# A nanobody interface with a thioredoxin

The target is a thiol-disulfide isomerase (thioredoxin) from the Solemya velum gill symbiont.

Target sequence: MVLAALLLSPVAAAEPIEFEMEDIDGKQHKLSSYRGKWVLLNYWATWCGPCRQEMPDLDELHETNEDVVVLGINLEDASSRKLKMFREQYSISFPLLKSSADADGINGPIQKLPTSYLLSPDGEIAGYQVGTITREAIESYIDKQAK

Starting nanobody, numbered sequentially along the chain: EVQLVESGGGLVQPGGSLRLSCAASGRTDDINLMAWFRQAPGQEREFVAGIAVVLGRTLYADSVRGRFTNSRDNSKNTLYLQMNSLRAEDTAVYYCAALVQFFGLDSVEAEDFDYWGQGTLVTVSS

Modelled complex:
């Protein structure tokens, strides 16, 4: 039970995040199956320039850090075929989950893309970013938590 | 690219109240966290209160908990600090700050903030 707060309030565990979503290959992903790992939820769309710019960094994070899983949640009404072509074009190895243009994120509507939430190994929101995010920012934060 | 302007400071008696405002302009869609800091003469800047914009979650320093209320008007991009039961030790220049990069909810330091306002003076004196 670790919550290093700026406040002296009682440690309050936020309710763990849970969902089940299908990726573009038809595989089901239940978020609770990733407990024990940090999960970066990345909300994106193929038409989003900044989203595309950050993909290599997110992919490297996913591929090289065994403590982290990246899940890309697509917020558009695109076919699986279009998304598979995108994955190939950008050499993405992390799961791409299908959603829709108007779907809410884990904390309500997504107002700007990209938006990313970092979930702790217990499934709680540990931090977030509106706008692009880097592998260094995520790994630096996680390294501090391992102390 | 973000400009922050504080207002509402002034002279108040102990036990009194003030409401500070911080108007944000510019690329405000990128703001992840808005916060109030304060600095008394000869002291380092001290965190007072903050709000994680996307989550709506508020954070308070122990010295102000129960006396100060942090809130935000999303439609006007304005952060408010309602300060009640003011004490002499609350005398300081109060600064609004905005953070546009990734942050962890459990680790927020002054050096993490990207944009700062000019500050507004609060004096609590008999």
């Amino acid at each position: 039970m670790v919550l290093a707060a700026l406040l002296l309030s009682p440690v309050a565990a936020a309710e763990p995040i849970e969902f089940e979503m299908e990726d573009i290959d038809g595989k089901q992903h239940k978020l609770s199956s990733y407990r024990g790992k940090w999960v970066l939820l990345n909300y994106w769309a193929t038409w989003c320039g900044p989203c595309r710019q950050e993909m290599p960094d997110l992919d490297e994070l996913h591929e090289t850090n065994e403590d982290v899983v990246v899940l890309g949640i697509n917020l558009e009404d695109a076919s699986s075929r279009k998304l598979k072509m995108f994955r190939e074009q950008y050499s993405i190895s992390f799961p791409l989950l299908k959603s829709s243009a108007d779907a809410d994120g884990i904390n309500g509507p997504i107002q700007k893309l990209p938006t990313s939430y970092l979930l702790s190994p217990d499934g709680e929101i540990a931090g977030y970013q509106v706008g692009t995010i880097t592998r260094e920012a995520i790994e630096s934060y996680i390294d501090k938590q391992a102390k | 690219e973000v400009q922050l302007v504080e207002s509402g400071g002034g002279l108040v008696q102990p036990g009194g109240s003030l409401r500070l405002s911080c108007a944000a302009s510019g690329r405000t869609d990128d703001i992840n966290l808005m916060a109030w800091f304060r600095q008394a003469p000869g002291q380092e800047r001290e965190f007072v209160a903050g709000i994680a914009v996307v989550l709506g979650r508020t954070l308070y320093a122990d010295s102000v908990r129960g006396r100060f209320t942090n809130s935000r008007d999303n439609s006007k991009n304005t952060l408010y600090l309602q300060m009640n039961s003011l004490r002499a030790e609350d005398t300081a220049v109060y600064y609004c700050a905005a953070l546009v990069q990734f942050f962890g909810l459990d680790s927020v330091e002054a050096e993490d903030f990207d944009y700062w306002g000019q500050g507004t003076l609060v004096t609590v004196s008999s």

All structures here were computer models, and the effects on binding were predicted from them rather than measured.

## CDR2 and CDR3 against the target

The first mutant, p.Leu55Asn/p.Leu59Ile/p.Phe102Ile, was predicted to destabilize the complex severely. In the starting design, Phe102 of CDR3 lay against target Leu118, the strand from Gly127 to Gln129, Ile133, Ile138 and Tyr141. Leu55 of CDR2 touched target Asn107, Ile125 and Tyr128, while nearby Leu59 had no stable partner. The mutant could not be placed reliably on the target. Isoleucine may cover a broad greasy patch less well than a phenyl ring, and asparagine is a polar substitute for leucine, but the changes were not separated. The starting design was kept.

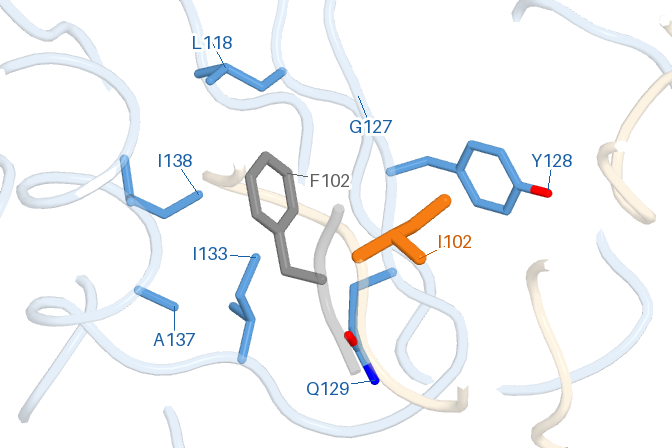
The p.Phe102Ile change, laid onto the earlier pose near target Leu118, Tyr128, Ile133 and Ile138, with the old side chain gray, the new one orange and target residues blue. Only one of the repeated predictions is pictured each time, with dashes for its possible hydrogen bonds; only those that persist from model to model count as bonds in the text.

With p.Gly104Ser/p.Asp106Ser in CDR3, the modelled interface deteriorated sharply. Gly104 had grazed target Ala126, Gly127 and Tyr141, and Asp106 had hydrogen-bonded to that tyrosine. No dependable pose emerged for the serines. Glycine permits backbone shapes that other residues resist, so a strained loop is one possible cause, and the loss of the aspartate's bond is another.

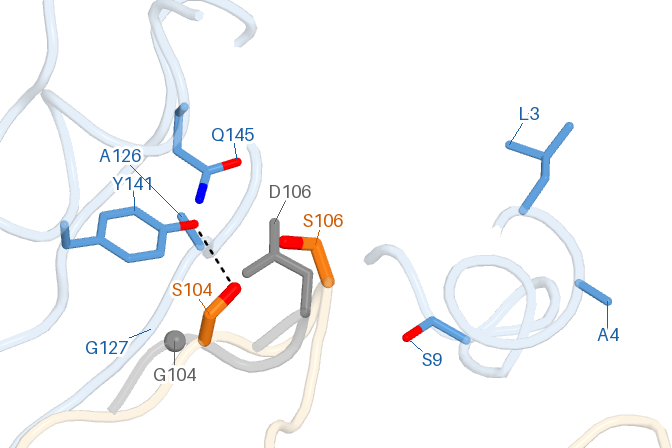
The p.Gly104Ser and p.Asp106Ser changes with target Ala126, Gly127, Tyr141 and Gln145.

## CDR1 and the target strand

The single CDR1 change p.Asn32Lys was predicted to be highly damaging. Asn32 had rested on target Tyr128 and Gln129, bonding to the former through its backbone and to Gln129 and the Val130 backbone through its side chain. The lysine mutant found no convincing pose. A neutral amide can both donate and accept hydrogen bonds, whereas lysine is long, charged and only a donor, which probably suited this stretch of strand poorly.

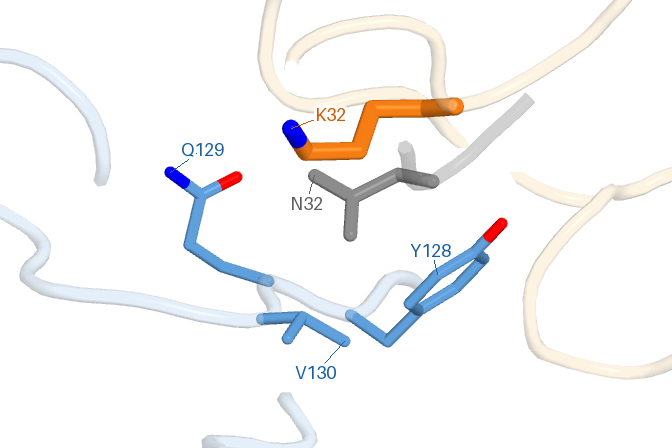
The p.Asn32Lys change beside target Tyr128, Gln129 and Val130.

Next, p.Asn32Tyr/p.Phe102Gln/p.Val108Trp was predicted to diminish binding greatly. It replaced both the hydrogen-bonding amide in CDR1 and the well-packed ring in CDR3, along with Val108, a CDR3 residue without a lasting target contact. The model again gave no trustworthy placement. Tyrosine may have crowded the strand, and glutamine may have been too polar for the target's leucine and isoleucines, though neither could be blamed individually.

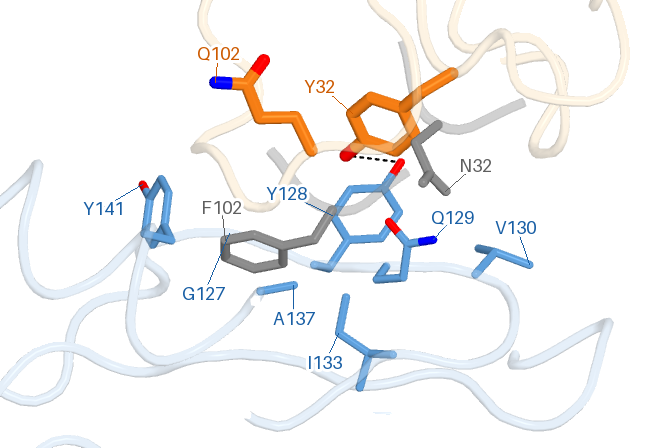
The p.Asn32Tyr and p.Phe102Gln changes with target Gly127 to Val130, Ile133 and Tyr141.

The mutant p.Asn32Gln/p.Val54Leu/p.Phe103Val was predicted to stabilize the complex. Gln32, an amide with one more methylene, preserved the bonds to target Tyr128 and the Val130 backbone, and exchanged its contacts with Gln129 and its packing on Tyr128 for packing on Val130. In CDR2, Leu54 still touched target Tyr117 and Tyr128 and now reached Val130, though a backbone bond to target Asn107 disappeared. In CDR3, Val103 retained the phenylalanine's packing and backbone pairing with target Tyr128.

The pose also shifted. Binder Asp112 gained a salt bridge to target Lys144, while binder Val100 lost its backbone bond to target Gln129 and Phe102 stopped packing there. Better coverage of the nonpolar Val130 may have helped, but the credit belonged to the set, which became the best design so far.

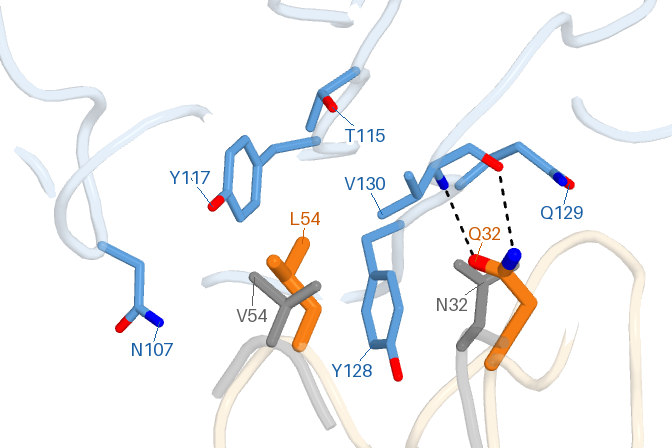
The p.Val54Leu and p.Asn32Gln changes with target Tyr117, Tyr128, Gln129 and Val130.

## Around Tyr128, Gln129 and the target helix

The combination p.Ala52Ser/p.Ser107Thr/p.Asp112Asn was predicted to destabilize the complex. Ser52 in CDR2 leaned on target Tyr128 just as alanine had. In CDR3, threonine lost Ser107's faint contact with target Gln145, and Asn112 made only a hydrogen bond to target Lys144 where aspartate had formed a salt bridge. Removing the charge opposite this helix lysine was a plausible cost, although it was not tested alone. None of these changes was retained.

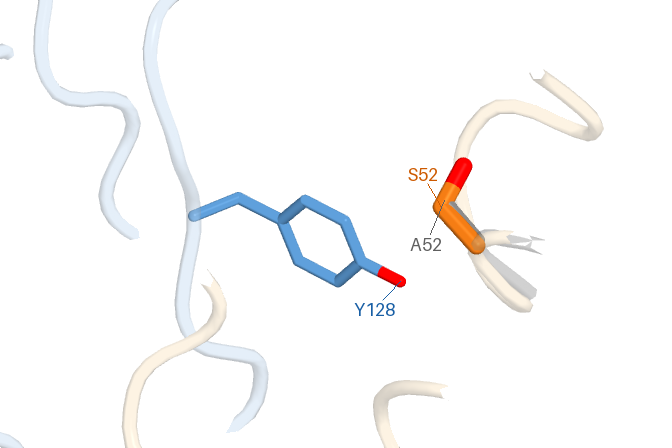
The p.Ala52Ser change next to target Tyr128.

For p.Leu55Met in CDR2, the modelled interface deteriorated. Methionine kept the leucine's contacts with target Asn107 and Tyr128 and even added Ile125, so the contacts did not explain the result. Perhaps its flexible chain fitted less snugly than that of leucine, which stayed in the design.

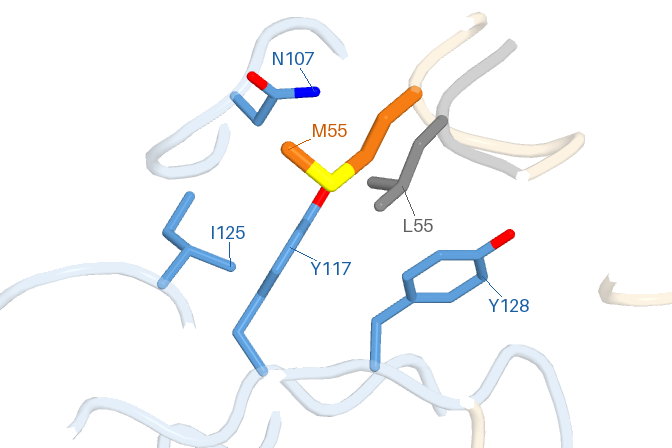
The p.Leu55Met change among target Asn107, Tyr117, Ile125 and Tyr128.

The CDR3 change p.Gln101Gly was predicted to boost binding. Both glutamine and glycine only brushed target Gln129, so no new contact accounted for the gain. Glycine may have let the loop settle more easily just ahead of Phe102. This mutant became the best design so far.

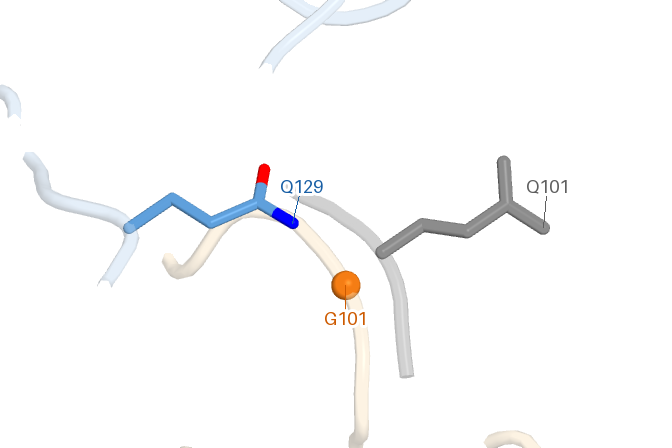
The p.Gln101Gly change near target Gln129.

## Where CDR1 and CDR3 meet the strand

A steep drop in binding was predicted for p.Gln32Met/p.Arg57Trp/p.Val103Ile. Gln32 had bonded to the backbone of target Val130, Val103 had paired with target Tyr128, and Arg57 in CDR2 had made no consistent contact. The mutant's pose was too uncertain to read. Methionine cannot donate the amide's hydrogen bond, but this mutant alone could not show which change mattered.

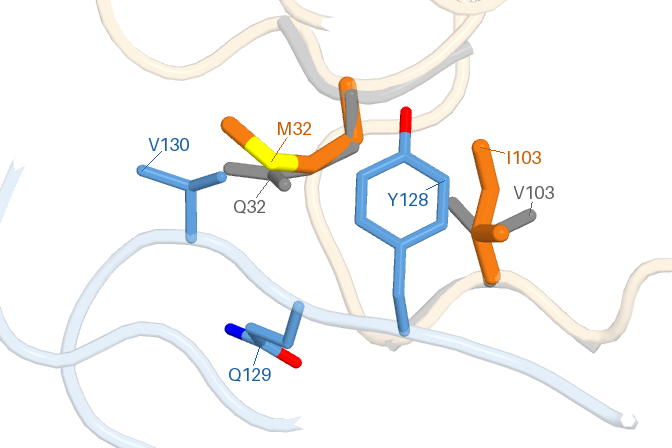
The p.Gln32Met and p.Val103Ile changes with target Tyr128, Gln129 and Val130.

The mutant p.Gln32Glu/p.Gly101His/p.Asp106Val was predicted to be very damaging. Glu32 kept its backbone bond to target Tyr128 and packed against Tyr128 and Val130, but no longer bonded to the Val130 backbone. A carboxylate lacks the amide's donor group, which could explain that loss. His101 merely skimmed target Gln129, as glycine had.

Where Asp106 had made only glancing contacts in the best design so far, valine packed against target Ala126 and Gln145 and bonded through its backbone to Tyr141. Binder Leu105 also gained contacts with target Gly127 and Tyr141. These additions did not rescue the mutant.

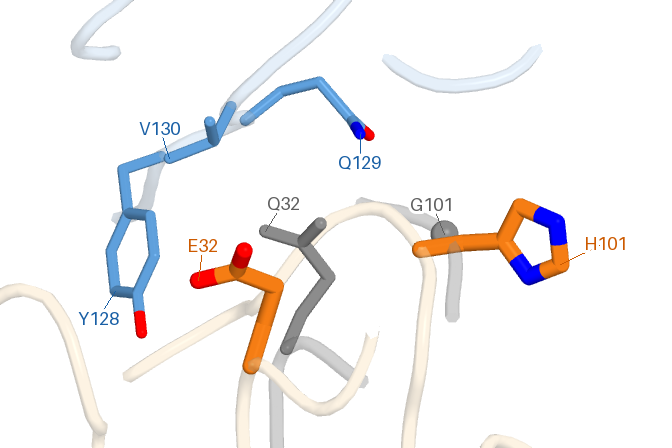
The p.Gln32Glu and p.Gly101His changes with target Tyr128, Gln129 and Val130.

On its own, p.Val103Ile was predicted to destabilize the complex markedly. Isoleucine preserved valine's packing and backbone pairing with target Tyr128, and binder Gln32 gained packing on the same tyrosine. The contacts therefore offered no explanation. Size alone was unlikely to be the reason, since the larger phenylalanine had occupied this position in the starting design. Still, this change could have been enough to spoil the earlier triple mutant that contained it.

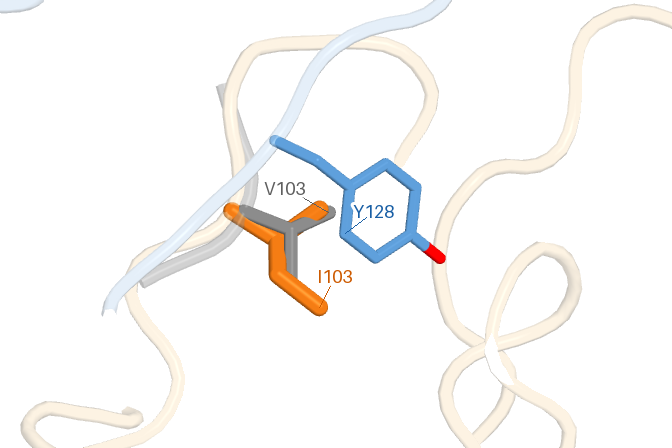
The p.Val103Ile change against target Tyr128.

## The flanks of CDR3 and the neighbours of Tyr128

The modelled interface improved with p.Val100Leu/p.Phe113Ile. Leu100 touched target Gln129 as lightly as valine had, and neither residue at binder position 113 engaged the target steadily. These positions lie toward opposite ends of CDR3, so the pair may have acted indirectly, through the way the loop was supported. Both changes were carried into the new best design so far.

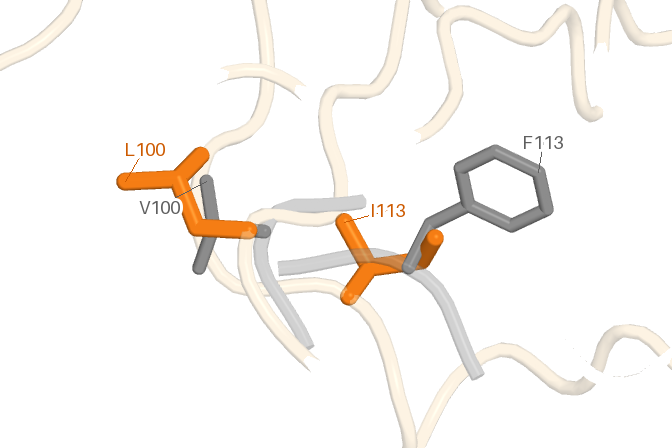
The p.Val100Leu and p.Phe113Ile changes, with no target residue close enough to be drawn.

The CDR3 change p.Ser107Leu was predicted to be tolerated, leaving binding about the same. Serine had lightly touched Tyr141, Lys144 and Gln145 on the target helix. Leucine packed against Lys144, but neighbouring binder Asp106 lost the backbone bond to Tyr141 that it made in the best design so far. Gain and loss may have cancelled, and serine was kept.

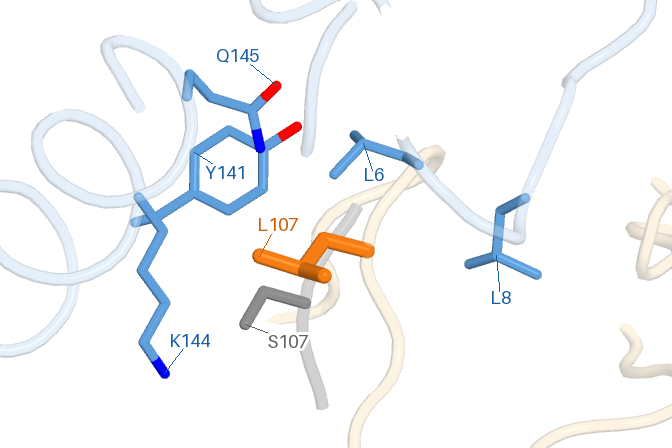
The p.Ser107Leu change with target Tyr141, Lys144 and Gln145.

In CDR2, p.Ala52Met/p.Leu55Ile/p.Arg57Val was predicted to diminish binding substantially. Met52 still rested on target Tyr128, but Ile55 only grazed the target where leucine had packed against Asn107, Ile125 and Tyr128. Val57 lost arginine's slight touch on target Ile125. In CDR3, Phe102 stopped packing on target Gln129, Leu105 gained Tyr128, and Asp106 bonded to Tyr141 through its side chain instead of its backbone. Isoleucine branches closer to the backbone than leucine and may have fallen short, or the bulkier Met52 may have displaced the loop. The set was dropped.

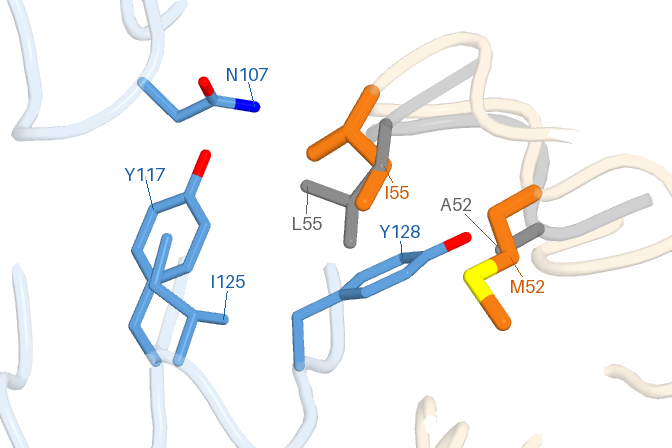
The p.Leu55Ile and p.Ala52Met changes with target Asn107, Tyr117, Ile125 and Tyr128.

With p.Gln32Trp/p.Val103Trp, the modelled interface deteriorated drastically. Gln32 in CDR1 and Val103 in CDR3 had both been hydrogen-bonded to the target strand, and the mutant yielded no credible pose. The indole rings may have been hard to accommodate together beside target Tyr128, and the amide at position 32 was gone as well.

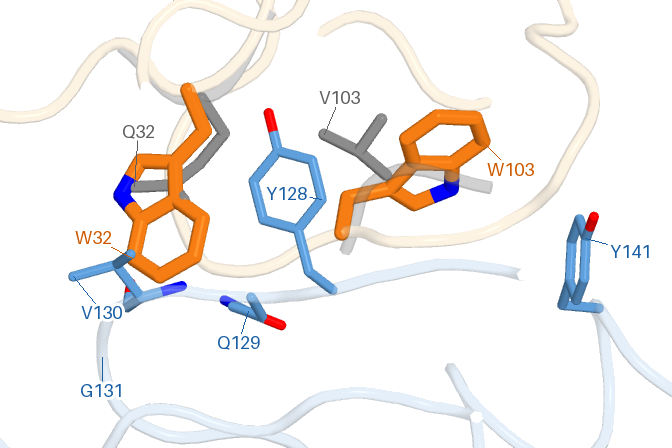
The p.Gln32Trp and p.Val103Trp changes, laid onto the earlier pose beside target Tyr128, Gln129 and Val130.

## The interface as a whole

The best design overall carried p.Asn32Gln/p.Val54Leu/p.Val100Leu/p.Gln101Gly/p.Phe103Val/p.Phe113Ile. It was predicted to bind far better than the starting nanobody, and its interface was modelled with confidence.

Final sequence: EVQLVESGGGLVQPGGSLRLSCAASGRTDDIQLMAWFRQAPGQEREFVAGIAVLLGRTLYADSVRGRFTNSRDNSKNTLYLQMNSLRAEDTAVYYCAALLGFVGLDSVEAEDIDYWGQGTLVTVSS

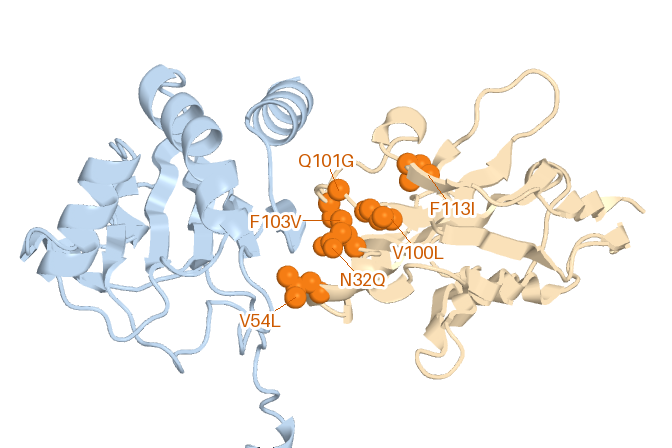
The whole final complex, with the target pale blue, the binder pale orange and the side chains that differ from the start as orange spheres.

The predictions favor a binder built around the target strand from Ala126 to Val130, with all three CDRs converging on Tyr128. Binder Val103 and Leu105 paired their backbones with this strand, and Phe102 covered the adjoining patch of Leu118, Ile133, Ile138 and Tyr141. An aromatic ring at 102 looks worth keeping, although it was only replaced alongside other changes.

At binder position 32, the models favor a neutral amide that can bond to the backbone of target Val130. In CDR2, they favor leucines at 54 and 55 and a small residue at 52 around target Tyr128. Acidic side chains at binder positions 109 and 112 formed salt bridges with target Lys144 in the final model. Gly101 and the Leu100 and Ile113 pair were also favored, despite having little or no contact with the target.

The clearest things to avoid are lysine at binder position 32, isoleucine at 103 and, less severely, methionine at 55, each predicted to be damaging by itself. Combinations that removed the amide at 32, the ring at 102, the charge at 112, or Gly104 and Asp106 together also fared badly. Added contacts alone were a poor guide to predicted binding.